Substitutions in a nanobody designed against ribosomal protein uL18

The target is the bacterial large ribosomal subunit protein uL18.

Target sequence: MREKSRKLRVRAKLPGGRPRLSVFVSNRHILAQVIDDEKGKTLVAASDKEAGGGKTIAVAKKVGEILGKKAVAKKVVKVVFDRGGRSYHGRVKALAEGARAQGLEF

Starting nanobody, numbered sequentially rather than by an antibody scheme: QVQLQESGGGLVQAGGSLRLSCAASGSTSNIYAMGWYRQAPGKEREFVAGIFDDGSTFYADSVKGRFTISRDNDTVYLQMNSLKPEDTAVYYCAAISLVEGGPGDLTTYWGQGTQVTVSS

Folding the sequences together gives this model.
């Protein structure tokens, strides 16, 4: 029984692996989360509210830095970047760069 | 504390429509954003659509033009038109709340999910 369960778990192609960095960007707000899909939980989050407010590239970078610091403090280093179909430039790029500067790998 | 109740899932033929609802209750005054994610069997949970407290929205490319997110008070809706078998998934509501007493603190709440099945 136990060996059969191990073999099934090892042989199955399970989803997930790395937590996912999900980014929400609108005209007025910036929000980022690191989500554990297997547990259905958010591990860390950061927003423009923590970075002094606003929607500039500088604020986006700071949001990324705050997120990265929180993630690394929880020993979450390797993530999958989920842009939600947005282009990698501007605020999305700045957020990603801020997170990488704090040690996130993606 | 925020509780999320999803509804509106079900079985529908390809090309059909469904409307998902997510009602937030509890300490909802500090909800900053609400949105929908979905997870198909064997795949990672992926973003679908979101709406901020100021009404601004954004969508995953895979659903643009077919899905519309909207908000009425603490209830968020996802109108899903022109459904495809690829849209089959469990759809999860998420709410991101600012914690009282801490301007930089965020808590994310997740619903239990509602199954959407699109048959060919």
């Amino acid at each position: 029984m136990r060996e059969k369960s191990r073999k099934l778990r090892v042989r199955a192609k399970l989803p997930g692996g790395r937590p996912r960095l999900s980014v929400f960007v609108s005209n007025r707000h910036i929000l980022a989360q690191v989500i554990d899909d297997e547990k259905g939980k958010t591990l860390v989050a950061a927003s423009d509210k923590e970075a002094g407010g606003g929607k500039t590239i500088a604020v986006a970078k700071k949001v990324g830095e705050i997120l990265g610091k929180k993630a690394v403090a929880k020993k979450v280093v390797k993530v999958v970047f989920d842009r939600g179909g947005r282009s990698y430039h501007g605020r999305v790029k700045a957020l990603a760069e801020g997170a990488r500067a704090q040690g996130l790998e993606f | 504390q925020v509780q999320l109740q999803e509804s509106g899932g079900g079985l529908v033929q390809a090309g059909g429509s469904l409307r998902l609802s997510c009602a937030a209750s509890g300490s909802t005054s500090n909800i900053y954003a609400m949105g929908w994610y979905r997870q198909a069997p064997g795949k990672e949970r992926e973003f679908v659509a979101g709406i901020f407290d100021d009404g601004s929205t954004f969508y995953a490319d895979s659903v643009k033009g077919r899905f519309t997110i909207s908000r009425d008070n603490d209830t968020v809706y996802l109108q899903m038109n022109s459904l495809k078998p690829e849209d089959t998934a469990v759809y999860y509501c998420a709410a991101i709340s600012l914690v009282e007493g801490g301007p930089g603190d965020l808590t994310t709440y997740w619903g239990q999910g509602t199954q959407v099945t699109v048959s060919s």

All structures and binding outcomes described here are computational predictions, not measurements.

The first mutant is Tyr32Trp + Thr108Asp. The binder's Tyr32, in CDR1, hydrogen-bonds to target His29 and Asp48 and lies against Leu31 and Lys49, while its Thr108, in CDR3, hydrogen-bonds to target Gln33 and touches Thr42. In terms of binding, the pair presumably makes the nanobody far inferior to the starting design, which remains the current lead. No reliable bound arrangement emerges, so the bulkier ring, the new charge or both could be responsible.

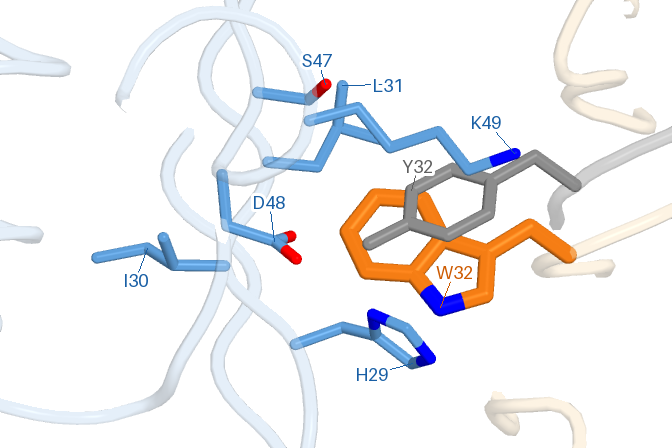
Tyr32Trp near target His29, Leu31, Asp48 and Lys49, with the old side chain gray, the new one orange and target residues blue. Throughout, dashed lines are the polar contacts of just the one model drawn; some don't hold up in repeat predictions, and the text doesn't count them.

Phe52Tyr + Ser56Arg + Phe58Asp alters CDR2. Phe52 rests on target Phe24, Ser26, His29 and Leu31, Ser56 hydrogen-bonds to target Ser26, and Phe58 contacts target Phe24 and Arg86. The prediction flags a possible affinity loss. The mutant cannot be placed with confidence, and the three substitutions cannot be judged separately.

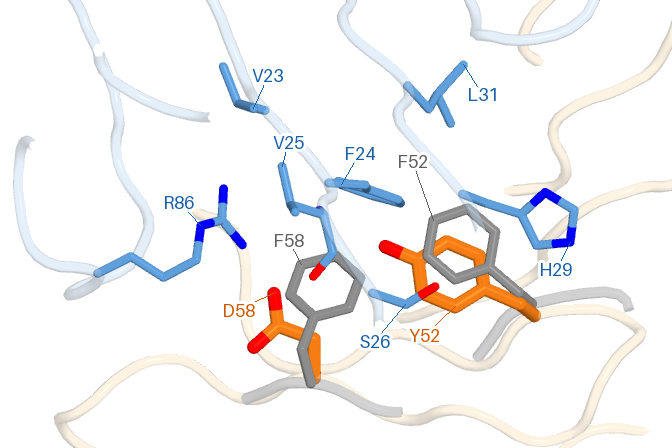
Phe52Tyr and Phe58Asp, superimposed on the lead's pose, near target Phe24, Leu31 and Arg86.

In Tyr59Arg + Thr108Glu, CDR2's Tyr59, which only grazes target Gly84, is replaced along with the threonine beside target Gln33 and Thr42. The predicted outcome, relative to the current lead, is a large loss, with no dependable pose. Both mutants with an acid at position 108 fare badly, suggesting that charge is unwelcome there, although each carries a second substitution.

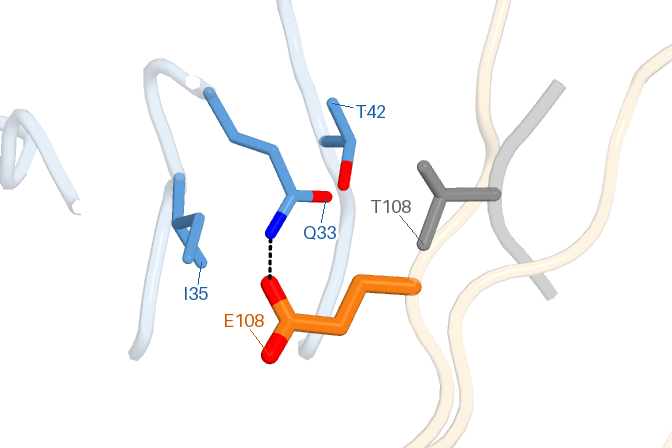
Thr108Glu near target Gln33, Ile35 and Thr42.

Phe52Tyr + Phe58Leu changes the two CDR2 rings that touch target Phe24. When the pair is modeled, the complex is destabilized and its geometry uncertain. Tyr52 recurs from the second mutant, so its hydroxyl may fit poorly, but it is never tested alone.

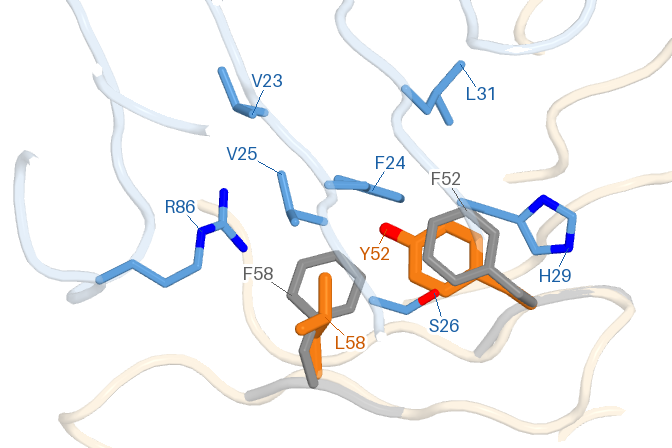
Phe52Tyr and Phe58Leu, superimposed on the lead's pose, near target Phe24, His29 and Arg86.

Phe58Asp alone replaces the ring lying against target Phe24 and Arg86 with a short acid. The model says that this greatly strengthens the interface, and the mutant becomes the current lead. Asp58 retains contact with Phe24, forms a salt bridge with Arg86, and touches Val25 and hydrogen-bonds to its backbone. The carboxylate probably satisfies polar partners that a phenyl ring cannot. Elsewhere, the binder's Ala33 reaches target Phe24 and its Asp105 pairs with target Lys70, while its Tyr37 loses a hydrogen bond to target Ser22. The second mutant's loss therefore probably came from the accompanying substitutions.

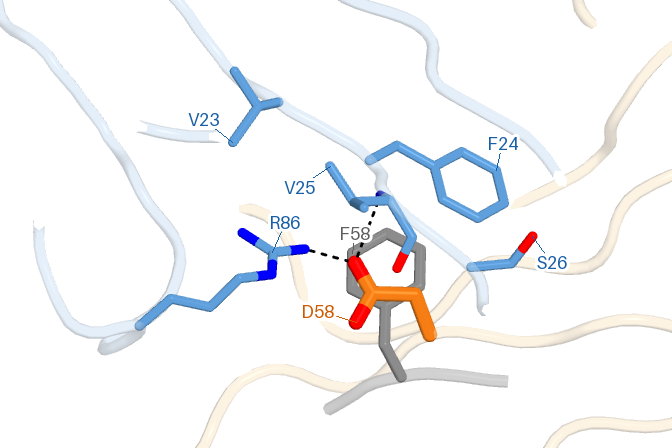
Phe58Asp near target Phe24, Val25 and Arg86.

Next is Tyr32Phe + Met34Val + Asp105Glu. Tyr32 hydrogen-bonds to target His29 and Asp48, Met34 in CDR1 brushes target Phe24, and Asp105 in CDR3 pairs with target Lys70 but lies near the like-charged Glu50. Under these substitutions, predicted affinity goes up, and all three are carried forward. Phe32 gives up the hydrogen bonds but sits against His29, Leu31 and Lys49, so the hydroxyl appears dispensable. Val34 remains peripheral, and Glu105 only skims Glu50 and Lys70. Relief of charge repulsion may help, but no one substitution can be credited.

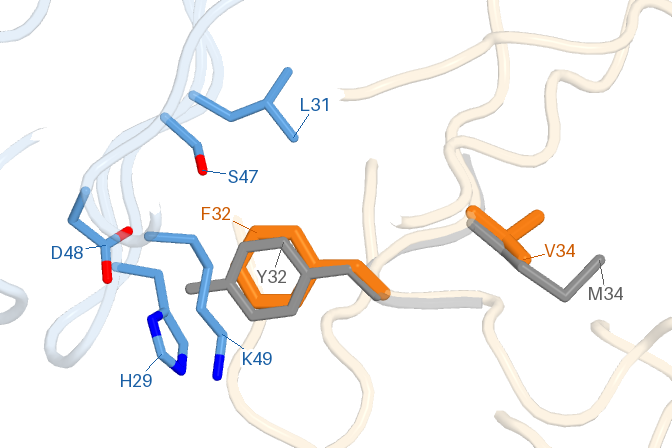
Tyr32Phe and Met34Val, with target His29, Leu31, Asp48 and Lys49.

Asp58Met removes the carboxylate that engages target Arg86 and the Val25 backbone. This presumably makes the binder far inferior to the current lead. Met58 still touches Phe24, Val25 and Arg86 but forms neither polar bond, and the binder's Asp61 loses a backbone hydrogen bond to target Gly84. As with phenylalanine, nonpolar contact seems a poor replacement for the acid's interactions.

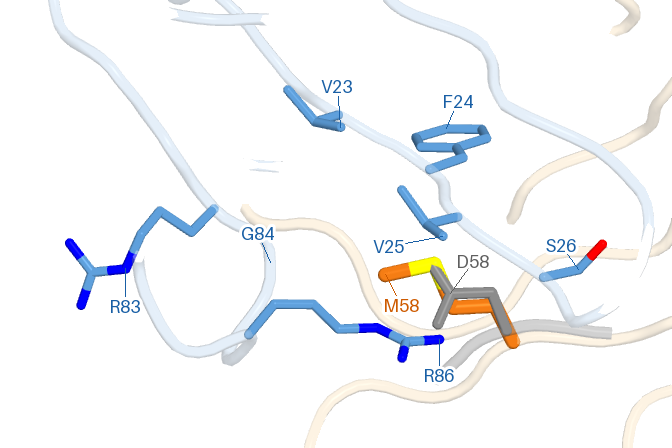
Asp58Met near target Phe24, Val25, Gly84 and Arg86.

Ile96Phe + Thr108Ala changes CDR3, where Ile96 contacts target Leu31 and Gln33, and Thr108 hydrogen-bonds to Gln33 and touches Thr42. The prediction flags a possible affinity gain, and the mutant becomes the current lead. Phe96 covers the same strand residues, while Ala108 keeps the Thr42 contact without the hydrogen bond. The binder's Phe32 also reaches target Ser47. A broad ring may cover the strand better, with alanine leaving it room, although their contributions are not separated.

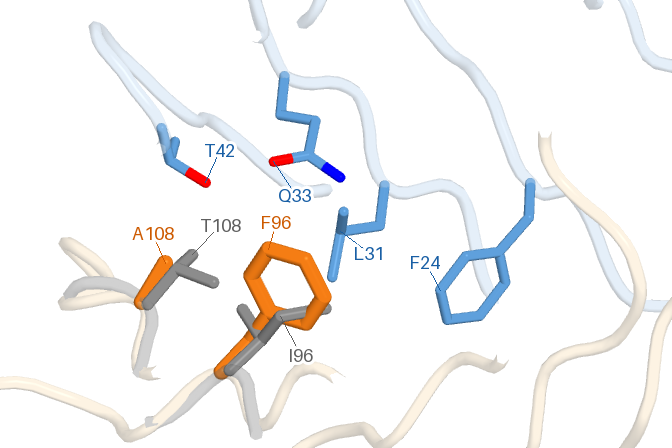
Ile96Phe and Thr108Ala near target Phe24, Leu31, Gln33 and Thr42.

Phe32Asn puts a small amide in place of the CDR1 ring that spans target His29, Leu31, Ser47 and Lys49. The computed outcome, compared with the current lead, is a loss. Asn32 hydrogen-bonds to Ser47, and the binder's Asp53 gains a salt bridge with Lys49, but these apparently do not repay the surface that the ring covered.

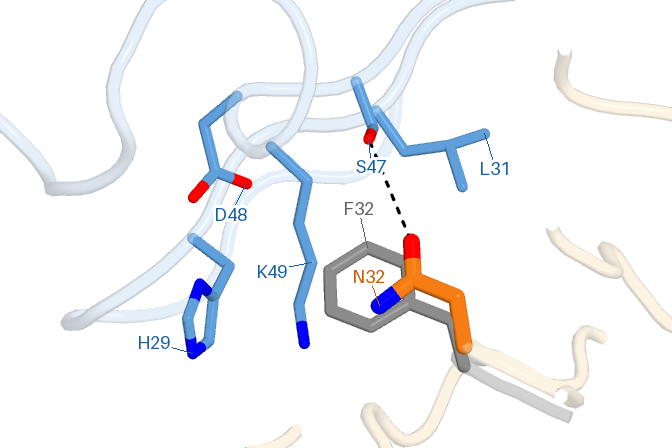
Phe32Asn near target His29, Leu31, Ser47 and Lys49.

In Thr57Asn + Phe96Lys, the outgoing residues are Thr57 of CDR2, in marginal contact with target Val25 and Ser26, and Phe96, which covers target Leu31 and Gln33. When the pair is modeled, the complex is severely destabilized, and no trustworthy pose is found. A charge against Leu31 is a plausible cause, though Asn57 may contribute.

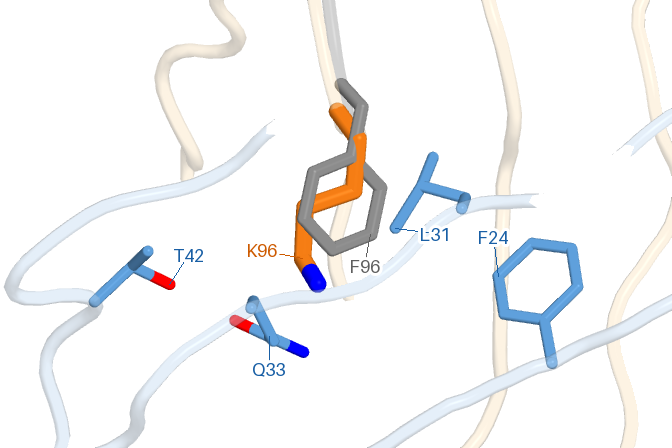
Phe96Lys, superimposed on the lead's pose, near target Phe24, Leu31 and Gln33.

Ala108Leu enlarges the CDR3 side chain resting on target Thr42. The model says that this weakens the interface. Leu108 gains no new partner. The binder's Phe96 now reaches target Phe24, but its Phe32 loses target Ser47 and its Trp110 loses target Lys41, suggesting that the bulk shifts the fit.

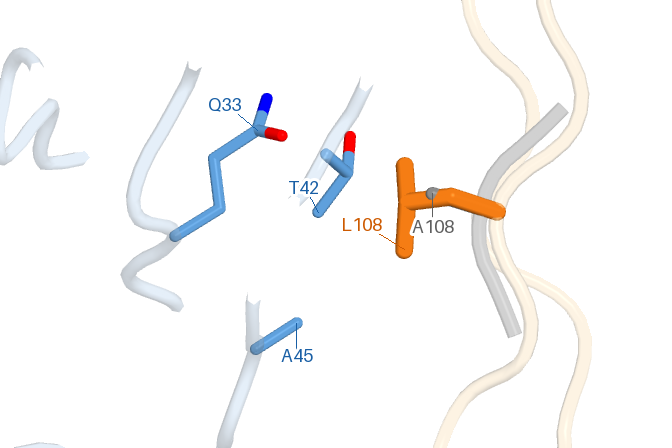
Ala108Leu near target Gln33, Thr42 and Ala45.

Gly104Phe adds a ring where CDR3 passes lightly over target Ser47, Lys49 and Glu50. Under this substitution, predicted affinity goes down. Phe104 contacts Lys49 and Glu50, while the binder's Glu105 and Trp110 lose contact with target Glu50 and Lys41, respectively. These charged helix residues may offer a ring little, or the loop may need glycine's flexibility.

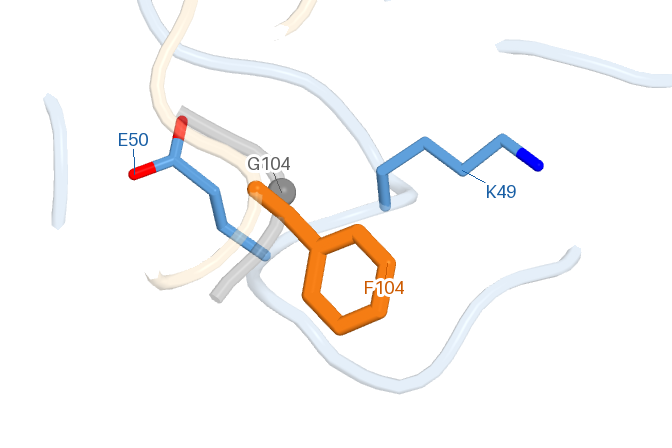
Gly104Phe beside target Lys49 and Glu50.

Phe32Leu exchanges the ring over target His29, Leu31, Ser47 and Lys49 for a branched hydrophobic side chain. The result is presumably inferior to the current lead in binding. Leu32 retains only Lys49. Taken with Asn32, this suggests that the site needs the reach and flat face of a phenyl ring, and that hydrophobicity alone is insufficient.

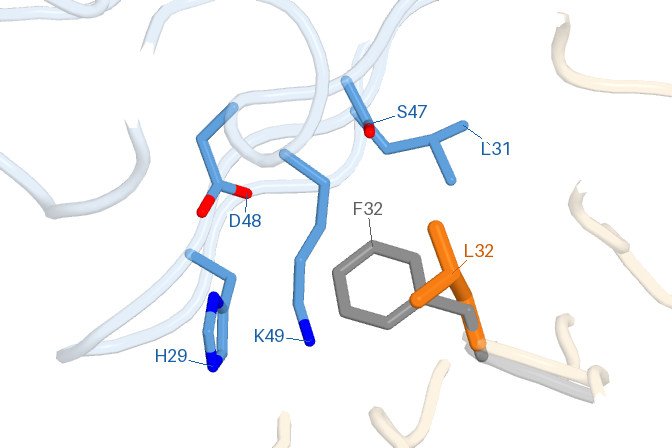
Phe32Leu near target His29, Leu31, Ser47 and Lys49.

Phe52Leu + Asp58Thr replaces the CDR2 ring contacting target Phe24, Ser26, His29, Ile30 and Leu31, together with the acid bonded to target Val25 and Arg86. The prediction flags a possible large affinity loss, and the binding mode is unresolved. Threonine cannot form the salt bridge and leucine probably covers less surface, but the share of each is unknown.

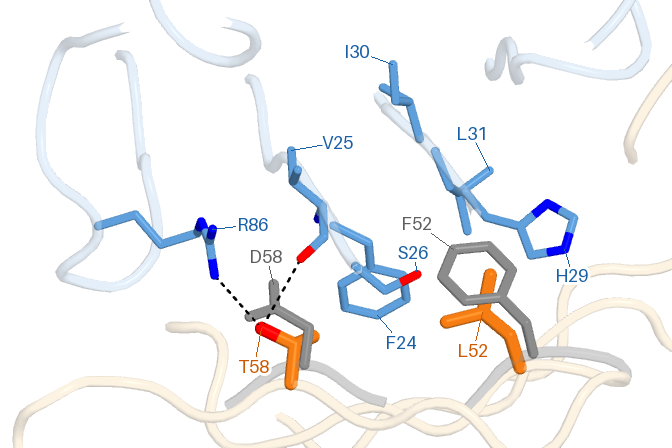
Phe52Leu and Asp58Thr near target Phe24, Val25, Leu31 and Arg86.

Asp54Leu removes a CDR2 acid that forms a salt bridge with target Arg28 and a hydrogen bond with target His29. The predicted outcome against the current lead is a large loss. Leu54 makes no persistent contact, and the binder's Phe32 and Asp61 lose their contacts with target His29 and Gly84, respectively. The aspartate probably anchors the binder to this polar loop.

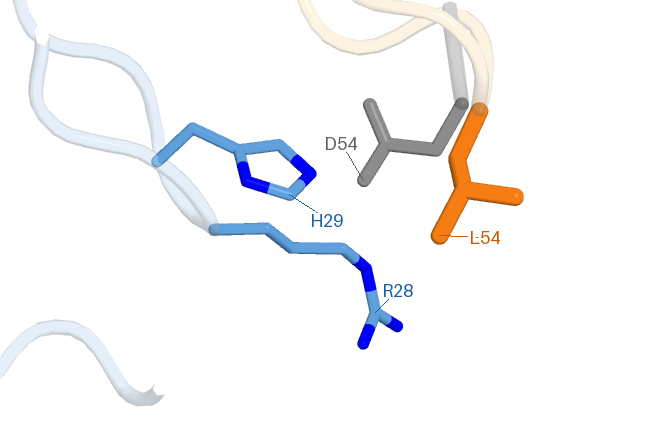
Asp54Leu beside target Arg28 and His29.

Asp58Trp + Leu106Trp places large rings at the acid paired with target Arg86 and at the CDR3 leucine touching target Leu31 and Ala45. When the pair is modeled, the complex is strongly destabilized and has no well-defined arrangement. Loss of the carboxylate could suffice, as Asp58Met suggests, so the effect of Trp106 remains open.

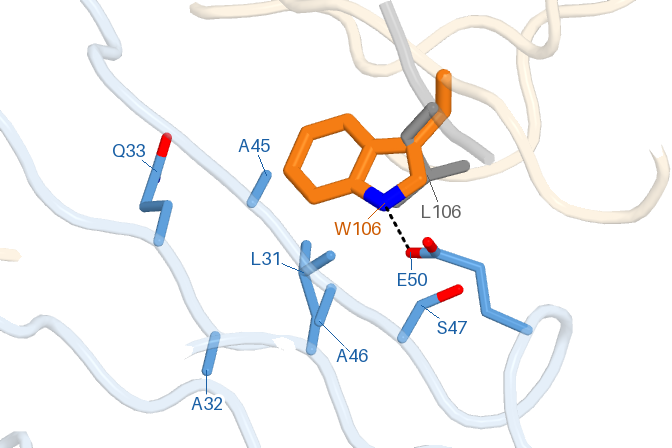
Leu106Trp near target Leu31, Ala45 and Ala46.

The best design overall is thus the eighth mutant, carrying Tyr32Phe + Met34Val + Phe58Asp + Ile96Phe + Asp105Glu + Thr108Ala. It has a confidently modeled interface and is predicted to bind far better than the starting nanobody.

Final sequence: QVQLQESGGGLVQAGGSLRLSCAASGSTSNIFAVGWYRQAPGKEREFVAGIFDDGSTDYADSVKGRFTISRDNDTVYLQMNSLKPEDTAVYYCAAFSLVEGGPGELTAYWGQGTQVTVSS

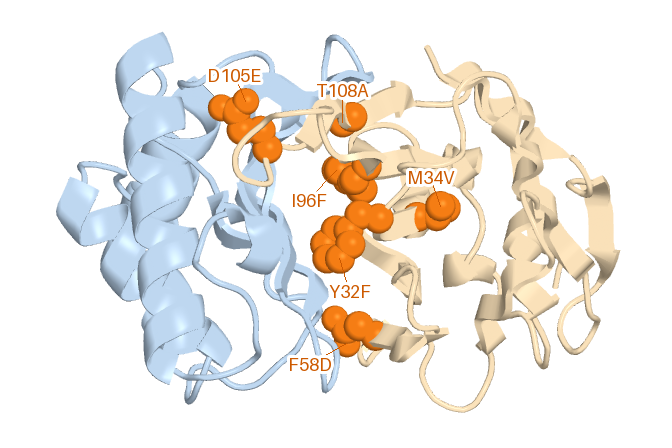
The final complex, with the target pale blue, the binder pale orange and side chains that differ from the start as orange spheres.

For this target, the predictions favor a binder that covers the strand surface around Phe24 and Leu31 with rings and meets the neighboring loop arginines with acids. The clearest preferences are for binder Asp58, facing target Arg86 and the Val25 backbone, binder Asp54, facing target Arg28 and His29, and binder Phe32, spanning target His29 to Lys49. Phenylalanines at binder positions 52 and 96 are also favored, though only on evidence from combined substitutions, and a small, uncharged side chain suits position 108. The binder's framework residues Tyr37, Arg45, Phe47 and Trp110 extend the interface but are never varied. The predictions argue against nonpolar replacements for either anchoring aspartate, smaller side chains at position 32, added bulk at 104 or 108 and, more tentatively, charge at 96 or 108.